# Side-chain changes in a minibinder against a DUF4268 protein

The target is a bacterial DUF4268 domain-containing protein.

Target sequence: MYSKEEAKQLKADFWNQFKVHMQKVRSSNGRRMNWLAYPTEVKDIYVRVDVDGKGARFTFDIQGKDEGVRAILWEQLTELKIVLEEEMGTEGVWIENASTSVVSDFNRIIWERRDLNFYRKEDHPEIINFLSERLIHFDAFYQEFKDILINLAS

Starting binder sequence: MTIIEQLEQAFDELSALAKDSEEHKGAYEYQQRRFNALKEMFADEDGDYTPAELESSARIALEQMKDDVELIKQ

The predicted pose of the binder on its target:
Amino acid sequence: MYSKEEAKQLKADFWNQFKVHMQKVRSSNGRRMNWLAYPTEVKDIYVRVDVDGKGARFTFDIQGKDEGVRAILWEQLTELKIVLEEEMGTEGVWIENASTSVVSDFNRIIWERRDLNFYRKEDHPEIINFLSERLIHFDAFYQEFKDILINLAS
Amino acid sequence: MTIIEQLEQAFDELSALAKDSEEHKGAYEYQQRRFNALKEMFADEDGDYTPAELESSARIALEQMKDDVELIKQ
């Protein structure tokens, strides 16, 4: 059981460990990459990684104020679904019109491990492996197709 | 004001609203990680990215951070 302060420090330490783990990994574009906050080059597109007591998650979100832009981007991703999921090696869960307590009306594709618990330290190596594999394969897809998405959102 | 200074201003506002909020701590933690990484990339004289690429990435980050601030205020 962790105090509130200990839990914050555990997460900070984990993300530093993850950053170090990924420092040796280059993007498919041959350059170093900000793996902790993947630069999508599109304001309506978020790529996030997250950990908590309920698991580890990689999310690819279409989130923005303009419903038309969201729809166009989502349609394009849907046309690329086979290519995306072949690169990722597994199907994602595609959720249209998702909502959280903070954000409403966004679209999400999620890969997650609900069997892992961030507050169980022995799970951390497998969480790192899961998130790093999601990011590396996603990057291979995204760097190939990002110009299409950038142009559609402009 | 530089883009990093603008990001710092937006991040300070987000932090005041969200860093101790169970509901919003996820948004705070994500934006903190991103802001810290951007600062490192801007300081890296031997980095792989041009100033224009870093500026563009930072401008997107600023918009997204401001959007989080506005959503929390609602």

All structures and outcomes here are computed predictions, and none comes from a binding measurement.

## The chain ends and helical faces

The first candidate carries I72L, which leaves predicted binding about the same. At the end of binder helix 3, isoleucine has no lasting target contact and leucine only grazes target V102. The starting design remains the parent sequence, the best so far, on which each candidate is built.

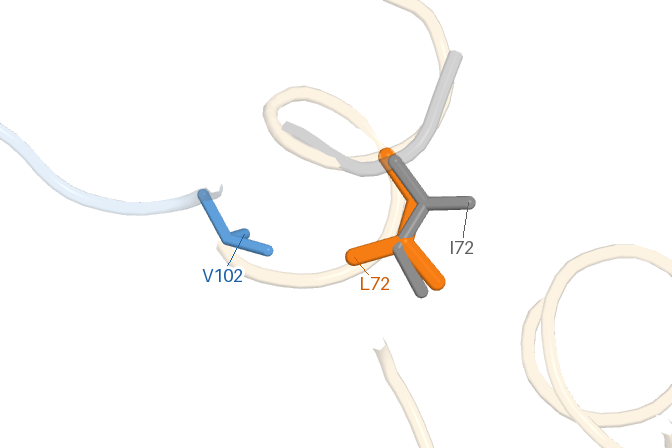
I72L is shown beside target V102, with the old side chain in gray, the new one in orange and the target in blue. Dashes in these pictures mark polar contacts in a single prediction; some don't hold up in repeat predictions, and the text doesn't count them.

T2S has no appreciable effect on the modelled interaction and is not kept. Neither residue engages the target from the binder's N-terminal loop. A salt bridge between binder D20 and target K8 disappears without evident cost.

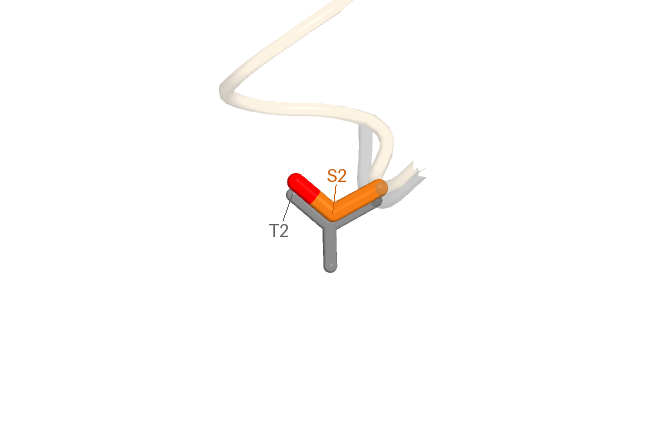
T2S is shown with no target residue near enough to draw.

S57Q, in helix 3, is predicted to improve binding. Serine hardly reaches target P39, whereas glutamine rests against it, so the longer side chain probably helps by covering the nonpolar proline ring. This candidate becomes the parent sequence.

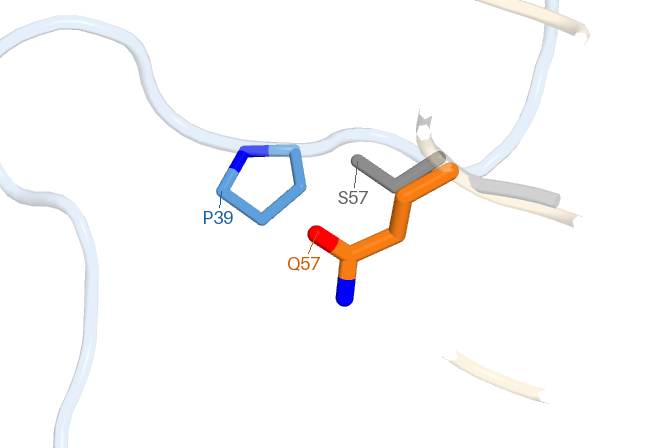
S57Q is shown with target P39.

With E22D, H24F and G47K, the modelled interaction is essentially unchanged, and none is retained. In helix 2, F24 lies against target V102 as histidine did. D22 and the loop residue K47 give up only glancing contacts with target K4 and R32, respectively.

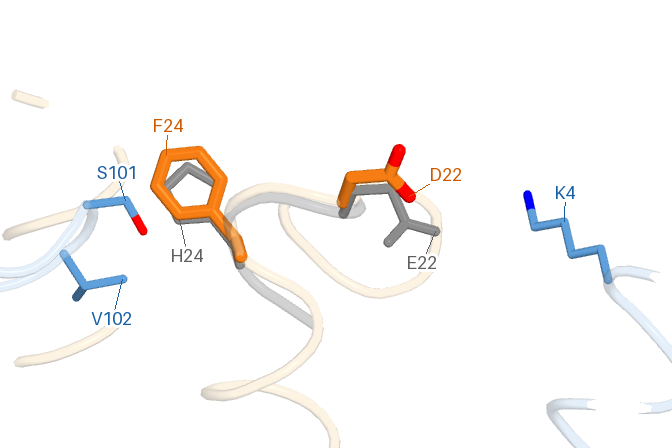
H24F and E22D are shown with target K4, S101 and V102.

Combining E23D, Q31W and I72L makes the modelled interaction stronger. Binder D23 hydrogen-bonds to target S101 through its backbone and leaves target V102, which L72 now covers. W31, in helix 2, only brushes target Y46. Elsewhere, binder A37 and M41 engage target N34, and binder D68 hydrogen-bonds to target Q63. I72L was neutral alone, and no single change can be credited. All three enter the parent sequence.

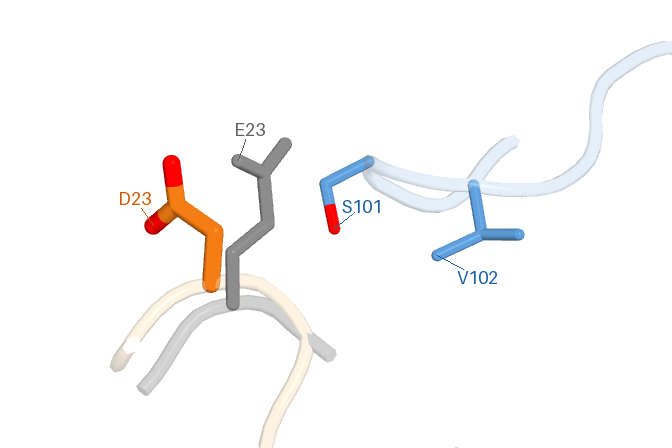
E23D is shown with target S101 and V102.

## The acidic loop and neighbouring helices

E29K, D44E and D48E together are predicted to impair binding and are discarded. In helix 2, K29 loses the salt bridge to target K11. In the loop between helices 2 and 3, E44 still pairs with target R32, while E48 pairs with target R26 but no longer R32. Reversing the charge near K11 is a plausible cause, though it is not tested separately.

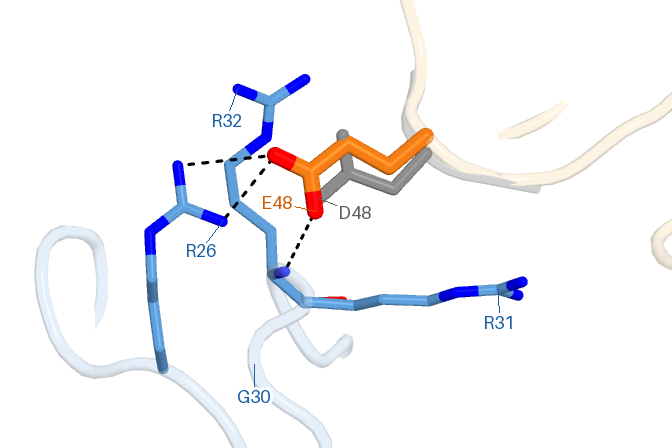
D48E is shown with target R26, G30, R31 and R32.

The candidate with Y30F, D46Y and D48A matches the parent sequence in predicted binding and does not replace it. Binder F30 still lies against target Y46 and R48, and position 46 keeps its backbone hydrogen bond to target R32. A48 gives up the salt bridges to target R26 and R32 but bonds to target R31 through its backbone. The loop's acidic groups thus appear partly dispensable.

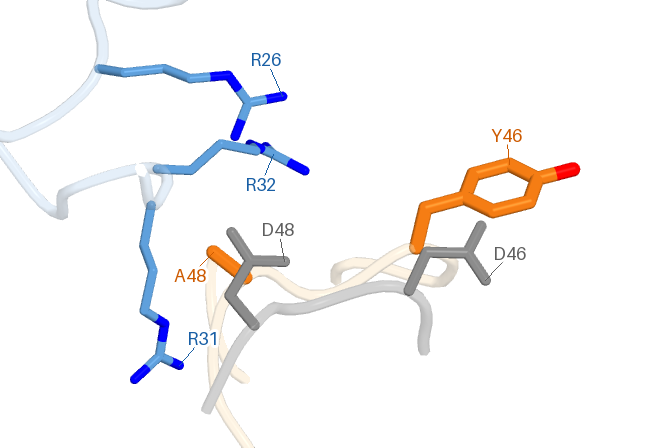
D48A and D46Y are shown with target R26, R31 and R32.

D23E, Y30F and Q57I make little difference to the modelled interaction, so the parent sequence stands. E23 keeps the backbone bond to target S101, and F30 preserves the ring's contacts. I57 covers target P39 as glutamine does, suggesting that reach matters more than polarity at this position.

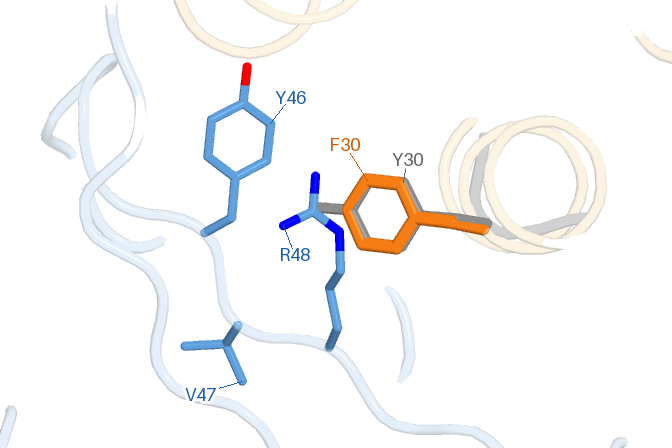
Y30F is shown with target Y46, V47 and R48.

E45P is neutral for predicted binding and is not adopted here. Proline restricts the backbone, which the loop seems to tolerate, but neither residue makes a sustained target contact.

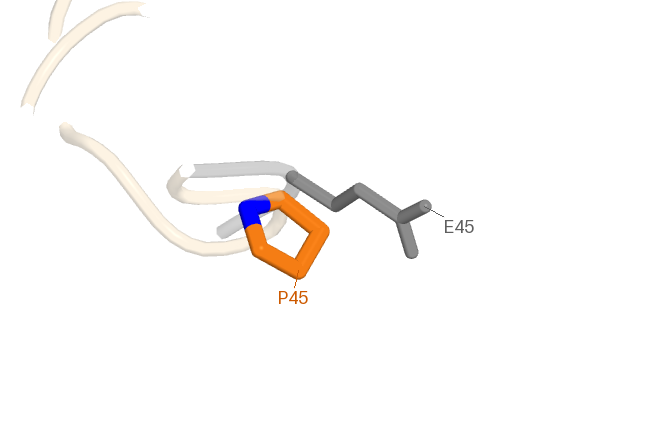
E45P is shown without target residues, since none lies close enough.

For M41Y, D44Q and E53Q, predicted binding again holds level, and the changes are dropped. Binder Y41, in helix 2, hydrogen-bonds to the backbone of target R32 and lies along target M33 and N34. Q44 and Q53 lose salt bridges to target R32 and R31, respectively. The gains may offset the losses, or these charge pairs may contribute little.

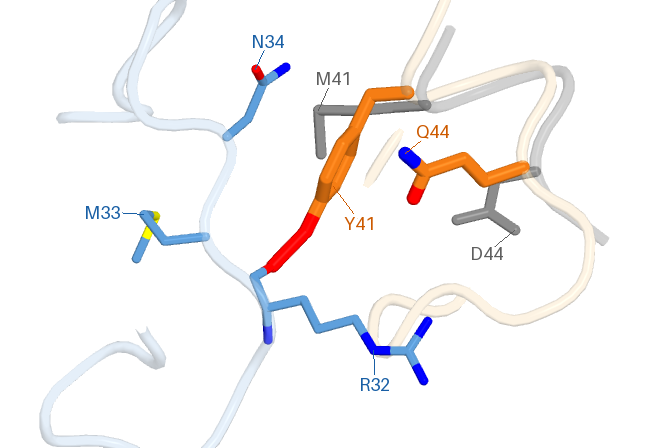
M41Y and D44Q are shown with target R32, M33 and N34.

## Contacts along the target strands

Q64L is predicted to impair binding severely and is rejected. In helix 3, the glutamine hydrogen-bonds to the backbone of target K43 and I45 and rests against target K43 and Y46. With leucine, the model finds no reliable binding arrangement. Leucine's side chain cannot hydrogen-bond, so the amide probably anchors this helix.

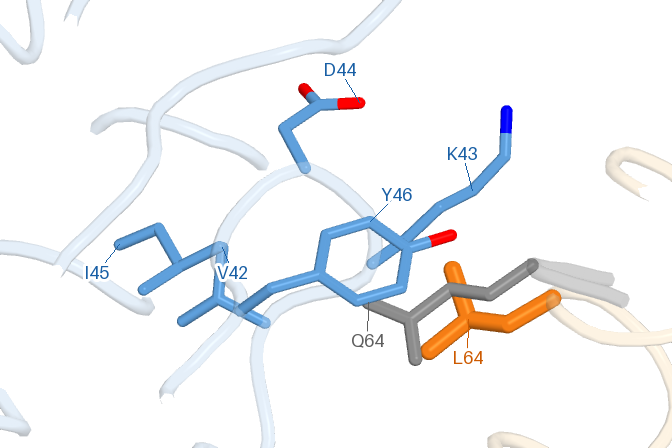
Q64L is shown with target V42, K43, D44, I45 and Y46.

With R33F, in helix 2, the modelled interaction gets weaker, and arginine stays. It both lies against target W15 and hydrogen-bonds to the backbone of target V49. Phenylalanine contacts W15 and target L36 but cannot make that bond, and binder E29 also loses its salt bridge to target K11. Nonpolar contact apparently fails to replace these polar interactions.

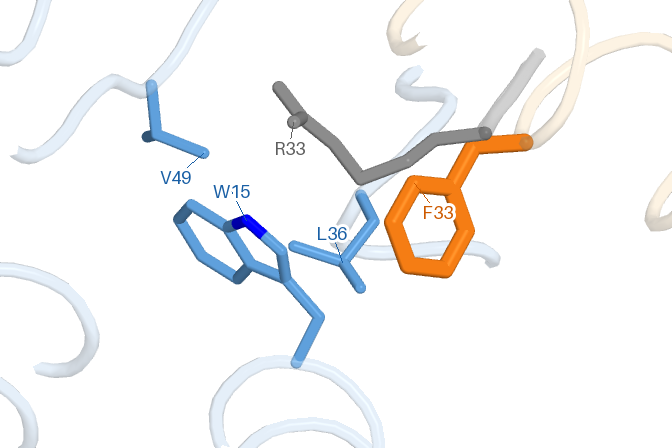
R33F is shown with target W15, L36 and V49.

E29D, Y30F and G47K leave the modelled interaction much as it was and are not carried forward. The shorter D29 still pairs with target K11, F30 keeps the ring's contacts, and K47 does not engage the target. Binder D48 loses its salt bridge to target R32 with no net penalty.

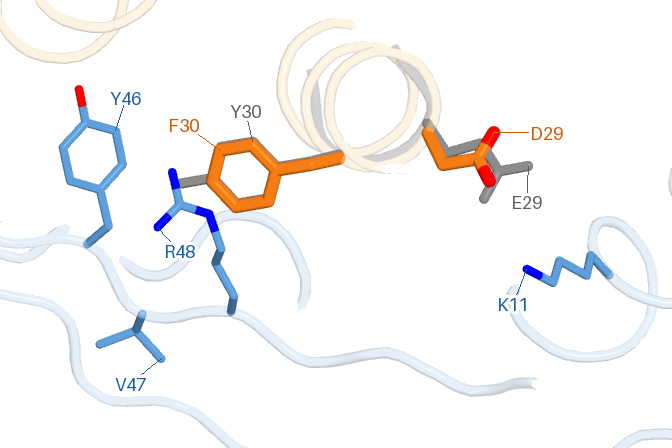
Y30F and E29D are shown with target K11, Y46, V47 and R48.

When W31Y, I60F and Q64I are combined, the modelled interaction gets much weaker, and the parent sequence is retained. No dependable complex emerges, so new contacts cannot be assigned. Binder I60 had rested against target E41 and K43. Removing the Q64 amide could suffice to explain the result, given Q64L, although the other changes may contribute.

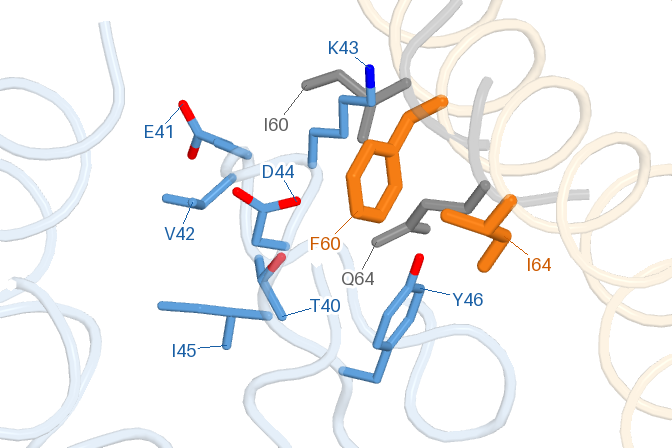
Q64I and I60F are shown with target residues T40 through Y46.

## Helix 3 and the flanking loops

E53Q alone does not noticeably shift predicted binding and is set aside. The salt bridge from helix 3 to target R31 dwindles to a faint contact, suggesting that this charge pair adds little.

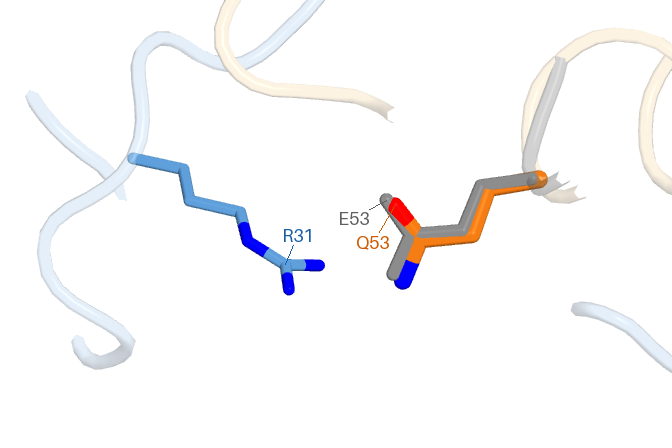
E53Q is shown with target R31.

G47S, Q64F and L71I are predicted to impair binding sharply, and none is kept. The model cannot place the binder with confidence. In the parent sequence, G47 skims target R32 and L71 contacts target V102 and V103. Phenylalanine at 64 lacks the hydrogen-bonding amide, a likely cause that this combination does not isolate.

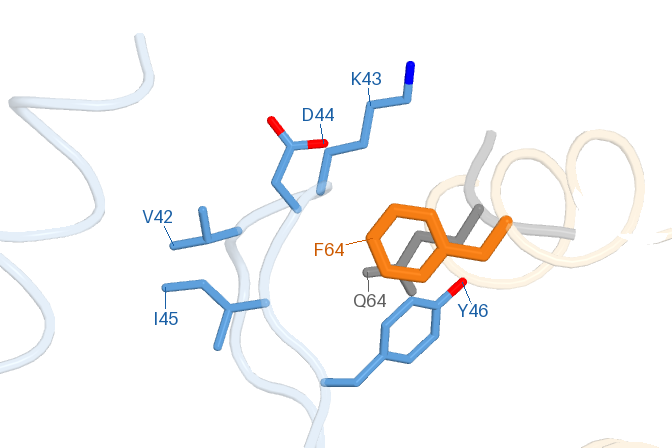
Q64F is shown with target V42, K43, D44, I45 and Y46.

H24Q leaves predicted binding about equal to that of the parent sequence, which keeps histidine. Glutamine contacts target V102 just as histidine and phenylalanine do, so a ring seems unnecessary here.

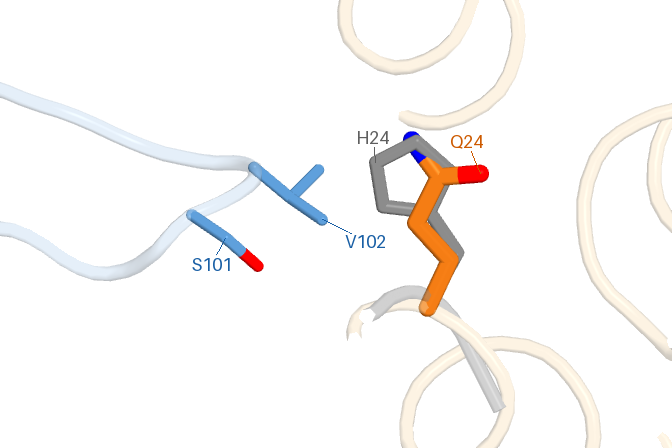
H24Q is shown with target S101 and V102.

A37L, I60W and Q64W yield a modelled interaction of similar strength and are not adopted. The binder, however, sits differently. Its L37 now meets target E41 and K43, while W60 and W64 move to the target loop spanning R31 to N34, where W64 hydrogen-bonds to the R32 backbone. This does not show that tryptophan can replace Q64 in the original arrangement.

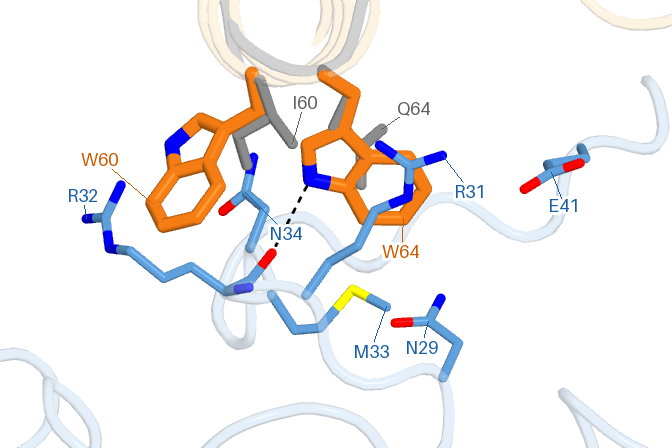
Q64W and I60W are shown with target N29, R31 to N34 and E41, with the old binder superimposed on the new pose.

E40D, D44Q and E45P together are predicted to improve binding, and all are carried forward. In helix 2, D40 keeps the salt bridge to target K19. Q44 trades its salt bridge with target R32 for a hydrogen bond from its own backbone, and P45 lightly touches that arginine. Binder R33 and L38 gain contacts with target L36 and A37, respectively. The loop may settle more favorably, but E45P was neutral alone and D44Q appeared in a neutral combination, so the gain cannot be assigned to one change.

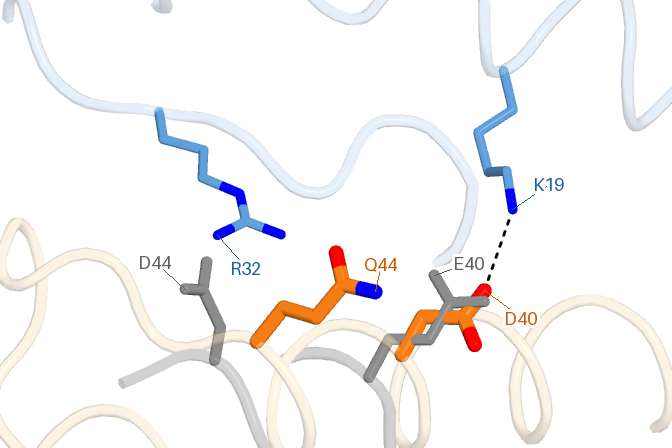
E40D and D44Q are shown with target K19 and R32.

## The complete interface

This last candidate is the best overall, carrying E23D, Q31W, E40D, D44Q, E45P, S57Q and I72L. Its interface is modelled with confidence, and its predicted binding is far stronger than that of the starting design.

Final binder sequence: MTIIEQLEQAFDELSALAKDSEDHKGAYEYWQRRFNALKDMFAQPDGDYTPAELESQARIALEQMKDDVELLKQ

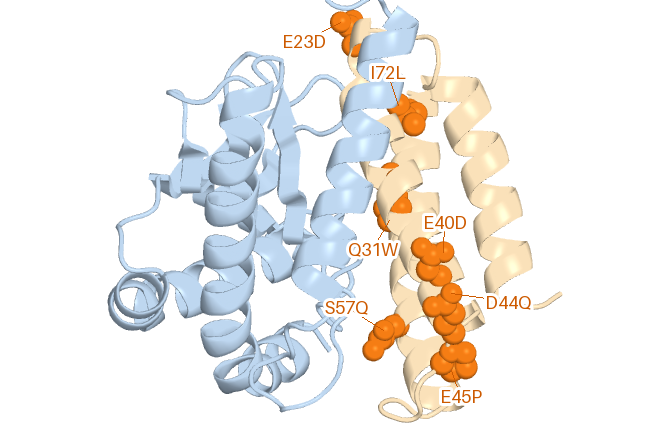
The final complex is shown with the target in pale blue, the binder in pale orange and the side chains that differ from the start as orange spheres.

The predictions favor side chains that hydrogen-bond to the target's backbone while lying against nearby residues. Binder Q64 does this at target K43, I45 and Y46, and binder R33 at target V49 and W15. Around them, the predictions favor glutamine or isoleucine at binder position 57 to cover target P39, and accept tyrosine or phenylalanine at 30 against target Y46 and R48. Binder leucines 71 and 72 provide nonpolar contact with target V103 and V102.

Acidic residues at binder positions 29 and 40 complement target K11 and K19. The binder loop follows target R31 and R32 through backbone hydrogen bonds and close contact, and individual salt bridges to these arginines appear expendable. The changes to avoid in this arrangement are a hydrophobic replacement for Q64, phenylalanine in place of R33 and, less certainly, a positive charge at position 29.